The target is a GyrI-like small molecule binding domain-containing protein, or possibly one domain of it. The site is largely acidic, running from a helix near the N-terminus across a carboxylate-rich loop to the last strand and the tail of the chain. The binder is a nanobody of 115 residues.

Target sequence: MILYHVTTDESLDNILKEGLKPLIGQRSEKIEEHPAVYLFPTIDDLTDALYGWLGNEFEDYEGDLHTLKVDIPDNFKVEKTCEYEVCSYKPIPPEYIAYLRKEYF

Starting nanobody: QVQLQESGGGLVQAGGSLRLSCAVSGITVSDYNMYWYRQAPGKQRELVAIIFKSDTIIYADSAKGRFTISRDNTKNTVYLQMDNLKPEDTAVYYCNANRRRRDYWGQGTQVTVSS

Folding the sequences together gives this model.
Amino acid sequence: MILYHVTTDESLDNILKEGLKPLIGQRSEKIEEHPAVYLFPTIDDLTDALYGWLGNEFEDYEGDLHTLKVDIPDNFKVEKTCEYEVCSYKPIPPEYIAYLRKEYF
Amino acid sequence: QVQLQESGGGLVQAGGSLRLSCAVSGITVSDYNMYWYRQAPGKQRELVAIIFKSDTIIYADSAKGRFTISRDNTKNTVYLQMDNLKPEDTAVYYCNANRRRRDYWGQGTQVTVSS
């Protein structure tokens, strides 16, 4: 199963060496959050986010954004969070992760 | 005017070495993330190596252990040392400087590795 992740200059080296680790992010509507890795099901979902909410979050960021290809076994459990996003509550090992491209946003 | 000029390409036998240079003018390389890409005929352009403004270095899997990216800030130049070359390394190699939406490309240098 092929999924996509967007990251920054500062995070890229660590992700490629150690993998994607579940993190607690702040979501405005939730009091309690579980650590998760968030992924896009398709390049189109990622591109739509970059032209919208994700690009807005990085409007003042001076570094580059990078897209990683995440190729996980079909039995690796992910949960759909919405139509354009899935998550994993388990770490994704670096052997499933490859650099795809830098983004222009 | 910003210019990136690659050089050092050519024909080499398998197992050989080449050093590519990317001479940059109009910008300071230490202010940019510097990339080497390559593209073989009929294939998509692929990353080879990155040297970040922070001096952190990333290699594509195809380059690890064989290629070395470096930067000389006094010469405003980025290098790619390519060792143990293989026929599958045959491609046009491109230098790229990127910072946010400021994106500059060289015209490329041909590397041909014969068996």
């Amino acid at each position: 199963m092929i999924l996509y992740h967007v990251t920054t200059d500062e995070s890229l080296d660590n992700i490629l060496k150690e993998g994607l680790k579940p993190l607690i992010g702040q979501r405005s509507e939730k009091i309690e959050e579980h650590p998760a890795v968030y992924l896009f099901p398709t390049i189109d979902d990622l591109t739509d986010a970059l032209y919208g909410w994700l690009g807005n979050e990085f409007e003042d960021y001076e570094g580059d954004l990078h897209t990683l290809k995440v190729d996980i076994p079909d039995n690796f459990k992910v949960e759909k969070t919405c139509e354009y996003e899935v998550c994993s509550y388990k770490p994704i090992p670096p052997e499933y992760i490859a650099y795809l491209r830098k983004e222009y946003f | 005017q910003v210019q990136l000029q690659e050089s050092g390409g050519g024909l080499v036998q398998a197992g050989g070495s080449l050093r590519l240079s990317c001479a940059v003018s109009g910008i300071t390389v230490s202010d940019y993330n510097m990339y080497w890409y390559r593209q073989a005929p009929g294939k998509q352009r692929e990353l080879v190596a990155i040297i970040f403004k922070s001096d952190t270095i990333i290699y594509a899997d195809s380059a690890k252990g064989r290629f070395t990216i470096s930067r000389d800030n006094t010469k405003n130049t980025v290098y790619l040392q390519m060792d143990n070359l293989k026929p599958e390394d045959t491609a046009v190699y491109y230098c790229n400087a990127n910072r946010r939406r400021r994106d500059y490309w060289g015209q490329g240098t041909q590397v041909t590795v014969s068996s």

Numbering is sequential along each chain and follows no antibody scheme. All structures here are computed, and the effect of each change is inferred from those models, not measured.

In the starting model, the binder's CDR2 lies against the target helix bearing D9, L12, D13 and L16. CDR1 reaches target D9, D64, H66 and K102, while CDR3 spans the target loop from E59 to D64 and the stretch from K102 to F105. Each design is made from the baseline, the best sequence so far, and compared with it.

Under S54V, predicted affinity for the target goes down. Binder S54, in CDR2, has no steady contact with the target, and with valine there the model finds no reliable placement for the nanobody. No lost contact explains the drop, and the starting sequence remains the baseline.

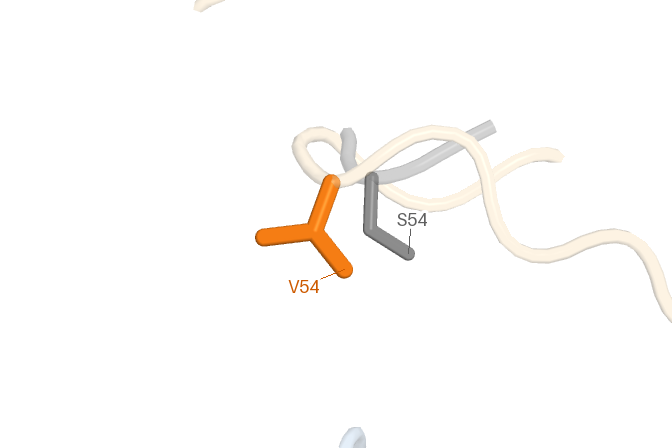
Close-up of S54V, with no target residue near enough to draw; in the close-ups, old side chains are gray, new ones orange and target residues blue. In every panel, a dashed line is a polar contact in that particular model; only those that persist from model to model count as bonds in the text.

If N96I+R99K+R101F is tested, it is expected to come out far behind the baseline. In the binder's CDR3, N96 hydrogen-bonds to target K102, R99 forms a salt bridge with target E62, and R101 rests on target F105 while bonding to its backbone. Lysine keeps the charge, but isoleucine and phenylalanine cannot make those side-chain hydrogen bonds. The complex becomes uncertain, and the loss cannot be assigned to any one change.

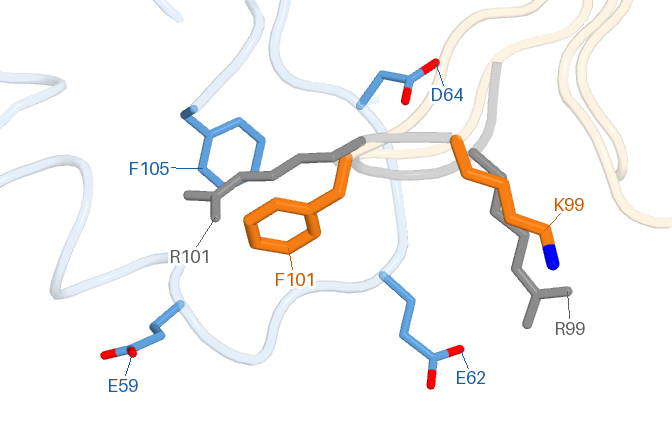
R101F and R99K laid onto the baseline's pose, with target E59, E62, D64 and F105.

The I58R+N98D+D103V variant is predicted to bind the target much worse. Binder I58 sits against target L12, D13 and L16, binder N98 hydrogen-bonds to target D64, and binder D103 pairs with target K102 and bonds to Y104. The changes put a charge by the leucines, set an acid beside an acid and remove a salt bridge. Any of these could be why no dependable complex emerges.

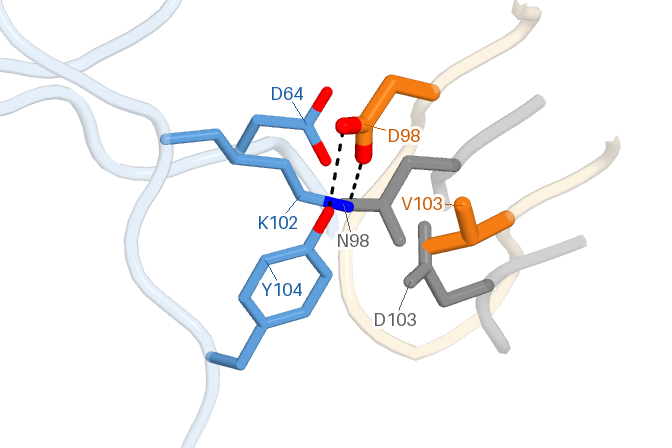
N98D and D103V, with target D64, K102 and Y104.

For T56N+I58N+D103Y, the prediction is strongly unfavorable. Binder T56 and I58 lie along the target helix, where asparagines would offer less nonpolar surface. Tyrosine at binder 103 gives up the charge that complements target K102. The model cannot settle on an arrangement, and since both this design and the last alter positions 58 and 103, neither tells their effects apart.

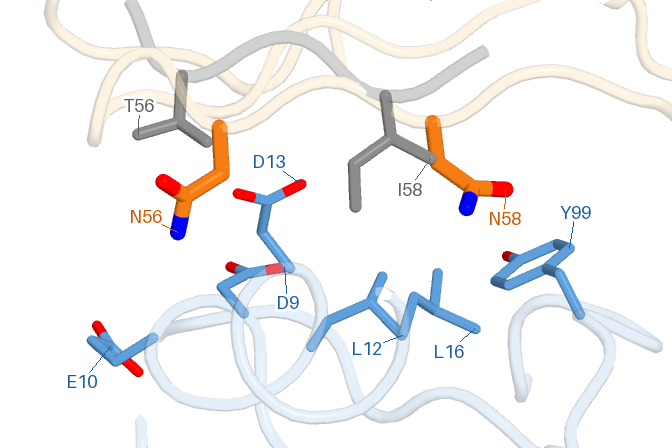
I58N and T56N, with target D9, E10, L12, D13, L16 and Y99.

Under N96Q alone, modelled affinity falls sharply. Glutamine keeps the amide with which binder N96 hydrogen-bonds to target K102, but carries it one carbon farther out, and the binding geometry is no longer well defined. The likely reading is that this position needs the right reach as well as the right polar group.

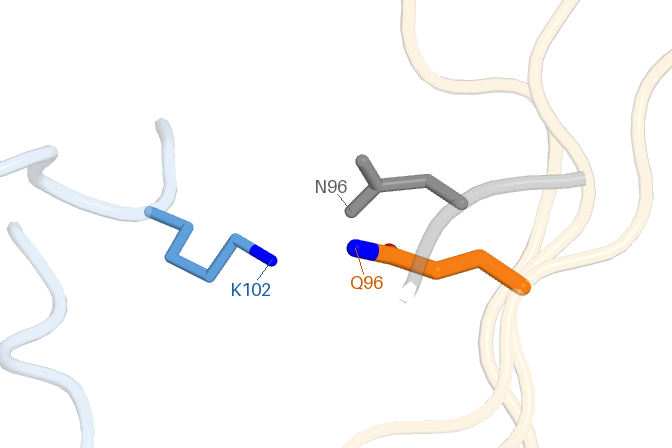
N96Q, with target K102.

If Y35F is tested, it should finish well behind the baseline, according to the model. Binder Y35 lays its ring against target H66 and K102 and hydrogen-bonds to target D64. Phenylalanine removes only the hydroxyl, yet no credible complex remains. This suggests that the bond to D64 is important, as it can be when a carboxylate is shielded from water and needs a replacement donor.

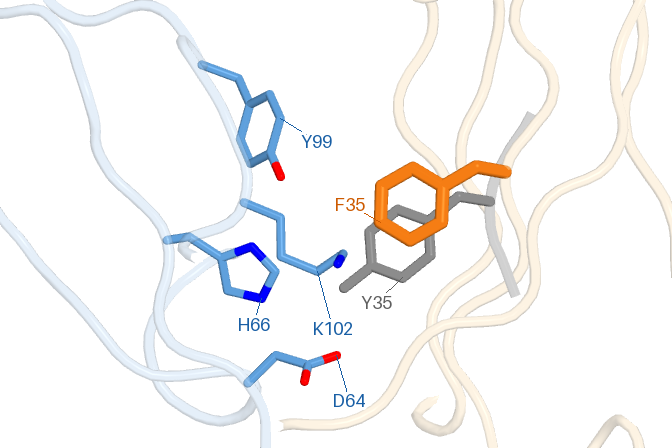
Y35F, with target D64, H66, Y99 and K102.

The Y35L+N98I+D103S variant is computed to bind far more weakly. Leucine and isoleucine remove the hydrogen bonds from binder Y35 and N98 to target D64, and serine cannot replace the salt bridge from binder D103 to target K102. The nanobody's position becomes unreliable. Given Y35F, losing the tyrosine might suffice, so little can be concluded about the other changes.

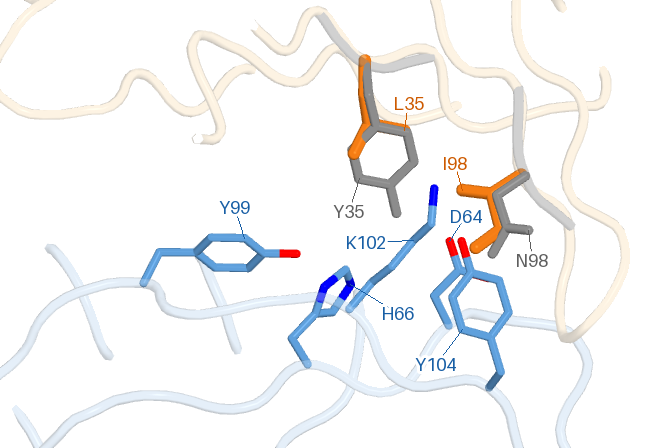
N98I and Y35L laid onto the baseline's pose, with target D64, H66, Y99, K102 and Y104.

Taken by itself, N98D is highly unfavorable in the prediction. Binder N98 lies against target D64 and K102 and hydrogen-bonds to the former. Aspartate has nearly the same shape, but trades the amide donor for a negative charge, and the model yields no trustworthy complex. Repulsion from D64 probably outweighs any attraction to K102.

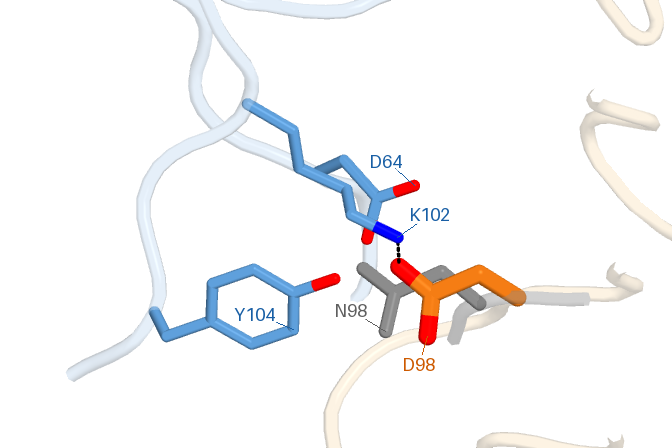
N98D, with target D64, K102 and Y104.

Under N98S, predicted affinity goes up substantially. The asparagine touches both target D64 and K102 but hydrogen-bonds only to D64, whereas the serine bonds to both and still sits against K102. A hydroxyl can donate to a carboxylate while accepting from a lysine, so a small, neutral side chain seems well suited to bridging these opposite charges. N98S is carried forward as the new baseline.

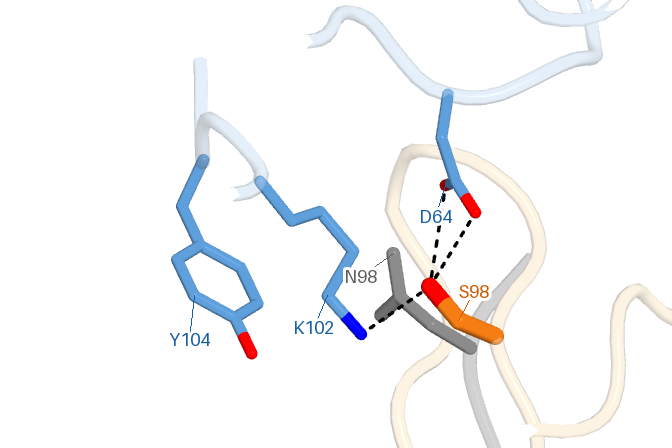
N98S, with target D64, K102 and Y104.

If M34I+K53R+I58V is tested, it is predicted to come out ahead of that baseline. Binder 34 makes no lasting target contact as either residue. K53 has none either, while R53 just grazes target D9, E62 and G63. The shorter V58 keeps target L12 and D13 but lets go of L16. Arginine near an acidic surface may help, though these modest shifts do not clearly explain the gain. All three changes join the baseline.

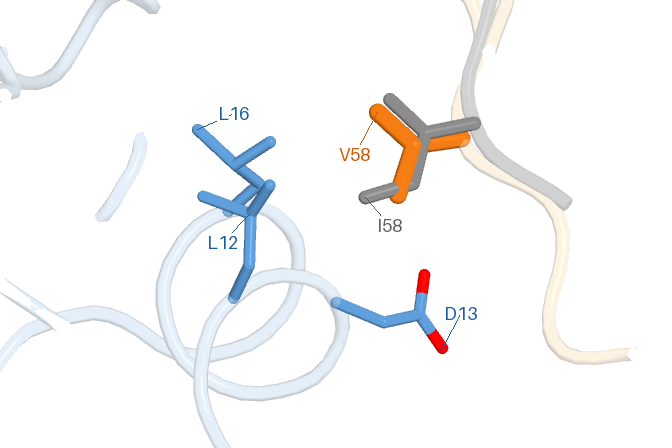
I58V, with target L12, D13 and L16.

The Y35H+I50L+S98E variant is expected to bind the target much worse. Histidine is shorter than binder Y35 and may not reach target D64, while glutamate replaces the bridging S98 with a longer, negative side chain. Binder I50 only brushes target L12 and Y99 in this baseline. No clear complex forms in the model, in keeping with Y35F and N98D, and the effect of I50L stays unknown.

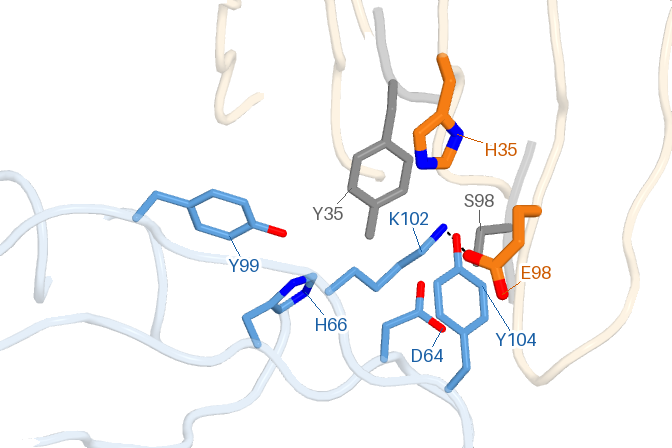
S98E and Y35H, with target D64, H66, Y99, K102 and Y104.

For T28A+F52L+S54V, the prediction is favorable. Binder 28 has no steady contact before or after. L52 keeps the phenylalanine's contacts with target D9 and L12 but not H66, and V54 now lies against target D9 and E10. Binder R53 gains salt bridges with those same acids, binder V58 moves from target L12 and D13 to L16, and binder Y35 loses touch with target H66.

The smaller residue at 52 may let CDR2 settle differently on the helix, though no change is isolated here. S54V alone lowered predicted affinity in the starting sequence, so it is either helped by the other changes or tolerated despite a cost. The whole set becomes part of the baseline.

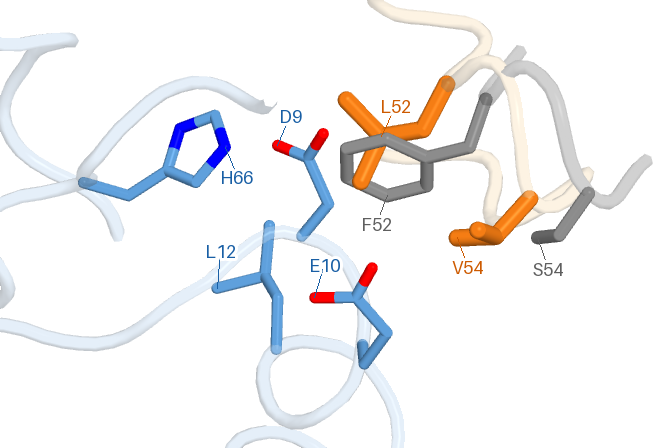
F52L and S54V, with target D9, E10, L12 and H66.

Under Y35G+S98F+D103E, computed affinity drops steeply. Glycine deletes the binder tyrosine that meets target D64 and K102, and phenylalanine puts a bulky ring where the serine bridges them. Glutamate keeps the charge of binder D103 but lengthens its reach toward target K102 and Y104. With the resulting complex ill defined and so much disturbed at once, this does not show whether D103E alone is tolerated.

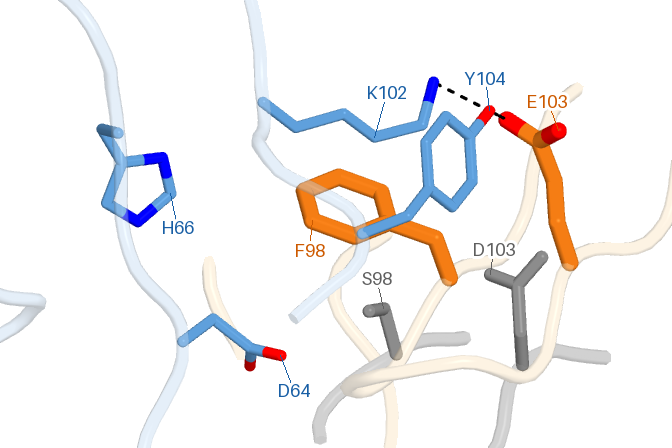
S98F and D103E, with target D64, H66, K102 and Y104.

If N33K is tested, it is expected to trail the baseline by a wide margin. Binder N33 hydrogen-bonds to target D9 and D64, linking the helix and the acidic loop. A positive charge might seem a natural partner for them, but with lysine the model has no convincing fit. Presumably the compact amide suits a space that the long side chain does not.

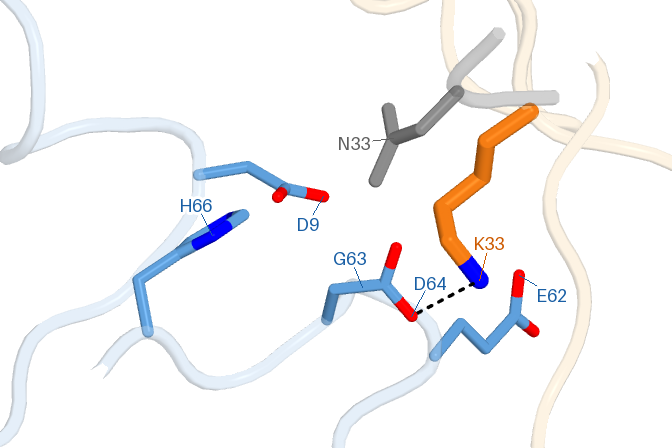
N33K, with target D9, E62, G63, D64 and H66.

The L52F+R53K+R99G variant is predicted to bind far worse. Restoring F52 brings back contact with target H66, for both itself and binder Y35, and binder V58 regains target L12 and D13 while leaving Y99. However, K53 loses the salt bridges to target D9 and E10 and only skims E62, and binder V54 comes away from D9 and E10 too. Binder G99 gives up the arginine's contact with target E62 and its backbone, making a main-chain bond to target D64 instead. The regained packing apparently does not compensate, but the CDR2 reversions cannot be separated from R99G.

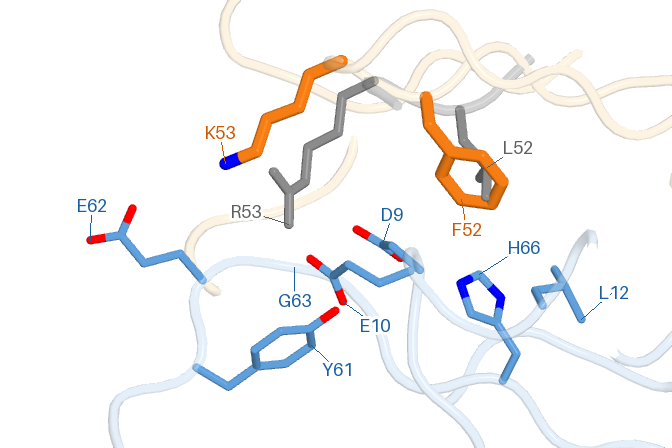
L52F and R53K, with target D9, E10, L12, Y61, E62, G63 and H66.

For R101M, the prediction is essentially no effect. Binder R101 hydrogen-bonds to the backbone of target F105, at the end of the chain, and methionine makes no steady contact in its place. That bond therefore seems to contribute little. The baseline keeps its arginine.

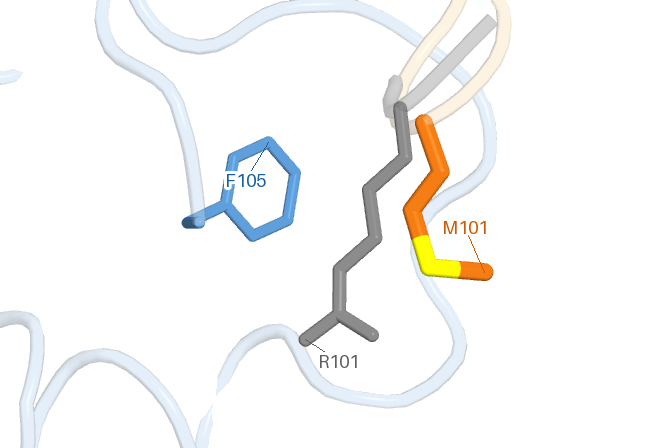
R101M, with target F105.

The best design overall is T28A+M34I+F52L+K53R+S54V+I58V+N98S. It is predicted to bind far better than the starting nanobody, and its interface is modelled with confidence.

Final nanobody: QVQLQESGGGLVQAGGSLRLSCAVSGIAVSDYNIYWYRQAPGKQRELVAIILRVDTIVYADSAKGRFTISRDNTKNTVYLQMDNLKPEDTAVYYCNASRRRRDYWGQGTQVTVSS

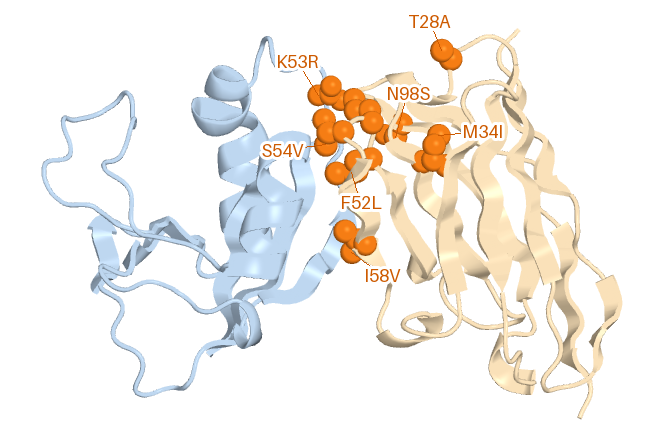
The whole final complex, with the target in pale blue, the binder in pale orange and the side chains that differ from the start as orange spheres.

The predictions favor a binder that meets target D64 and K102 with neutral, precisely sized hydrogen-bonding groups. That means asparagine at binder 33, tyrosine with its hydroxyl at 35, asparagine at 96 and serine at 98, each supported by a single-change comparison. Aspartate at 103 completes this cluster by engaging target K102 and Y104, although it is only ever changed alongside other positions.

Along the target helix, the models favor arginine at binder 53 for target D9 and E10, with modest aliphatic residues at 52, 54 and 58. These are supported as a combination, and valine at 54 should not be assumed to help alone. Binder L47 and I50 cover target Y99, and binder R99 and R100 hold the backbone of the acidic loop. Binder 101 appears to have room for variation.

The changes to avoid, on these predictions, are an acid at binder 98, loss of the hydroxyl at 35, and longer side chains such as lysine at 33 or glutamine at 96. Acidic as this site is, added positive charge seems useful only where the side chain also fits.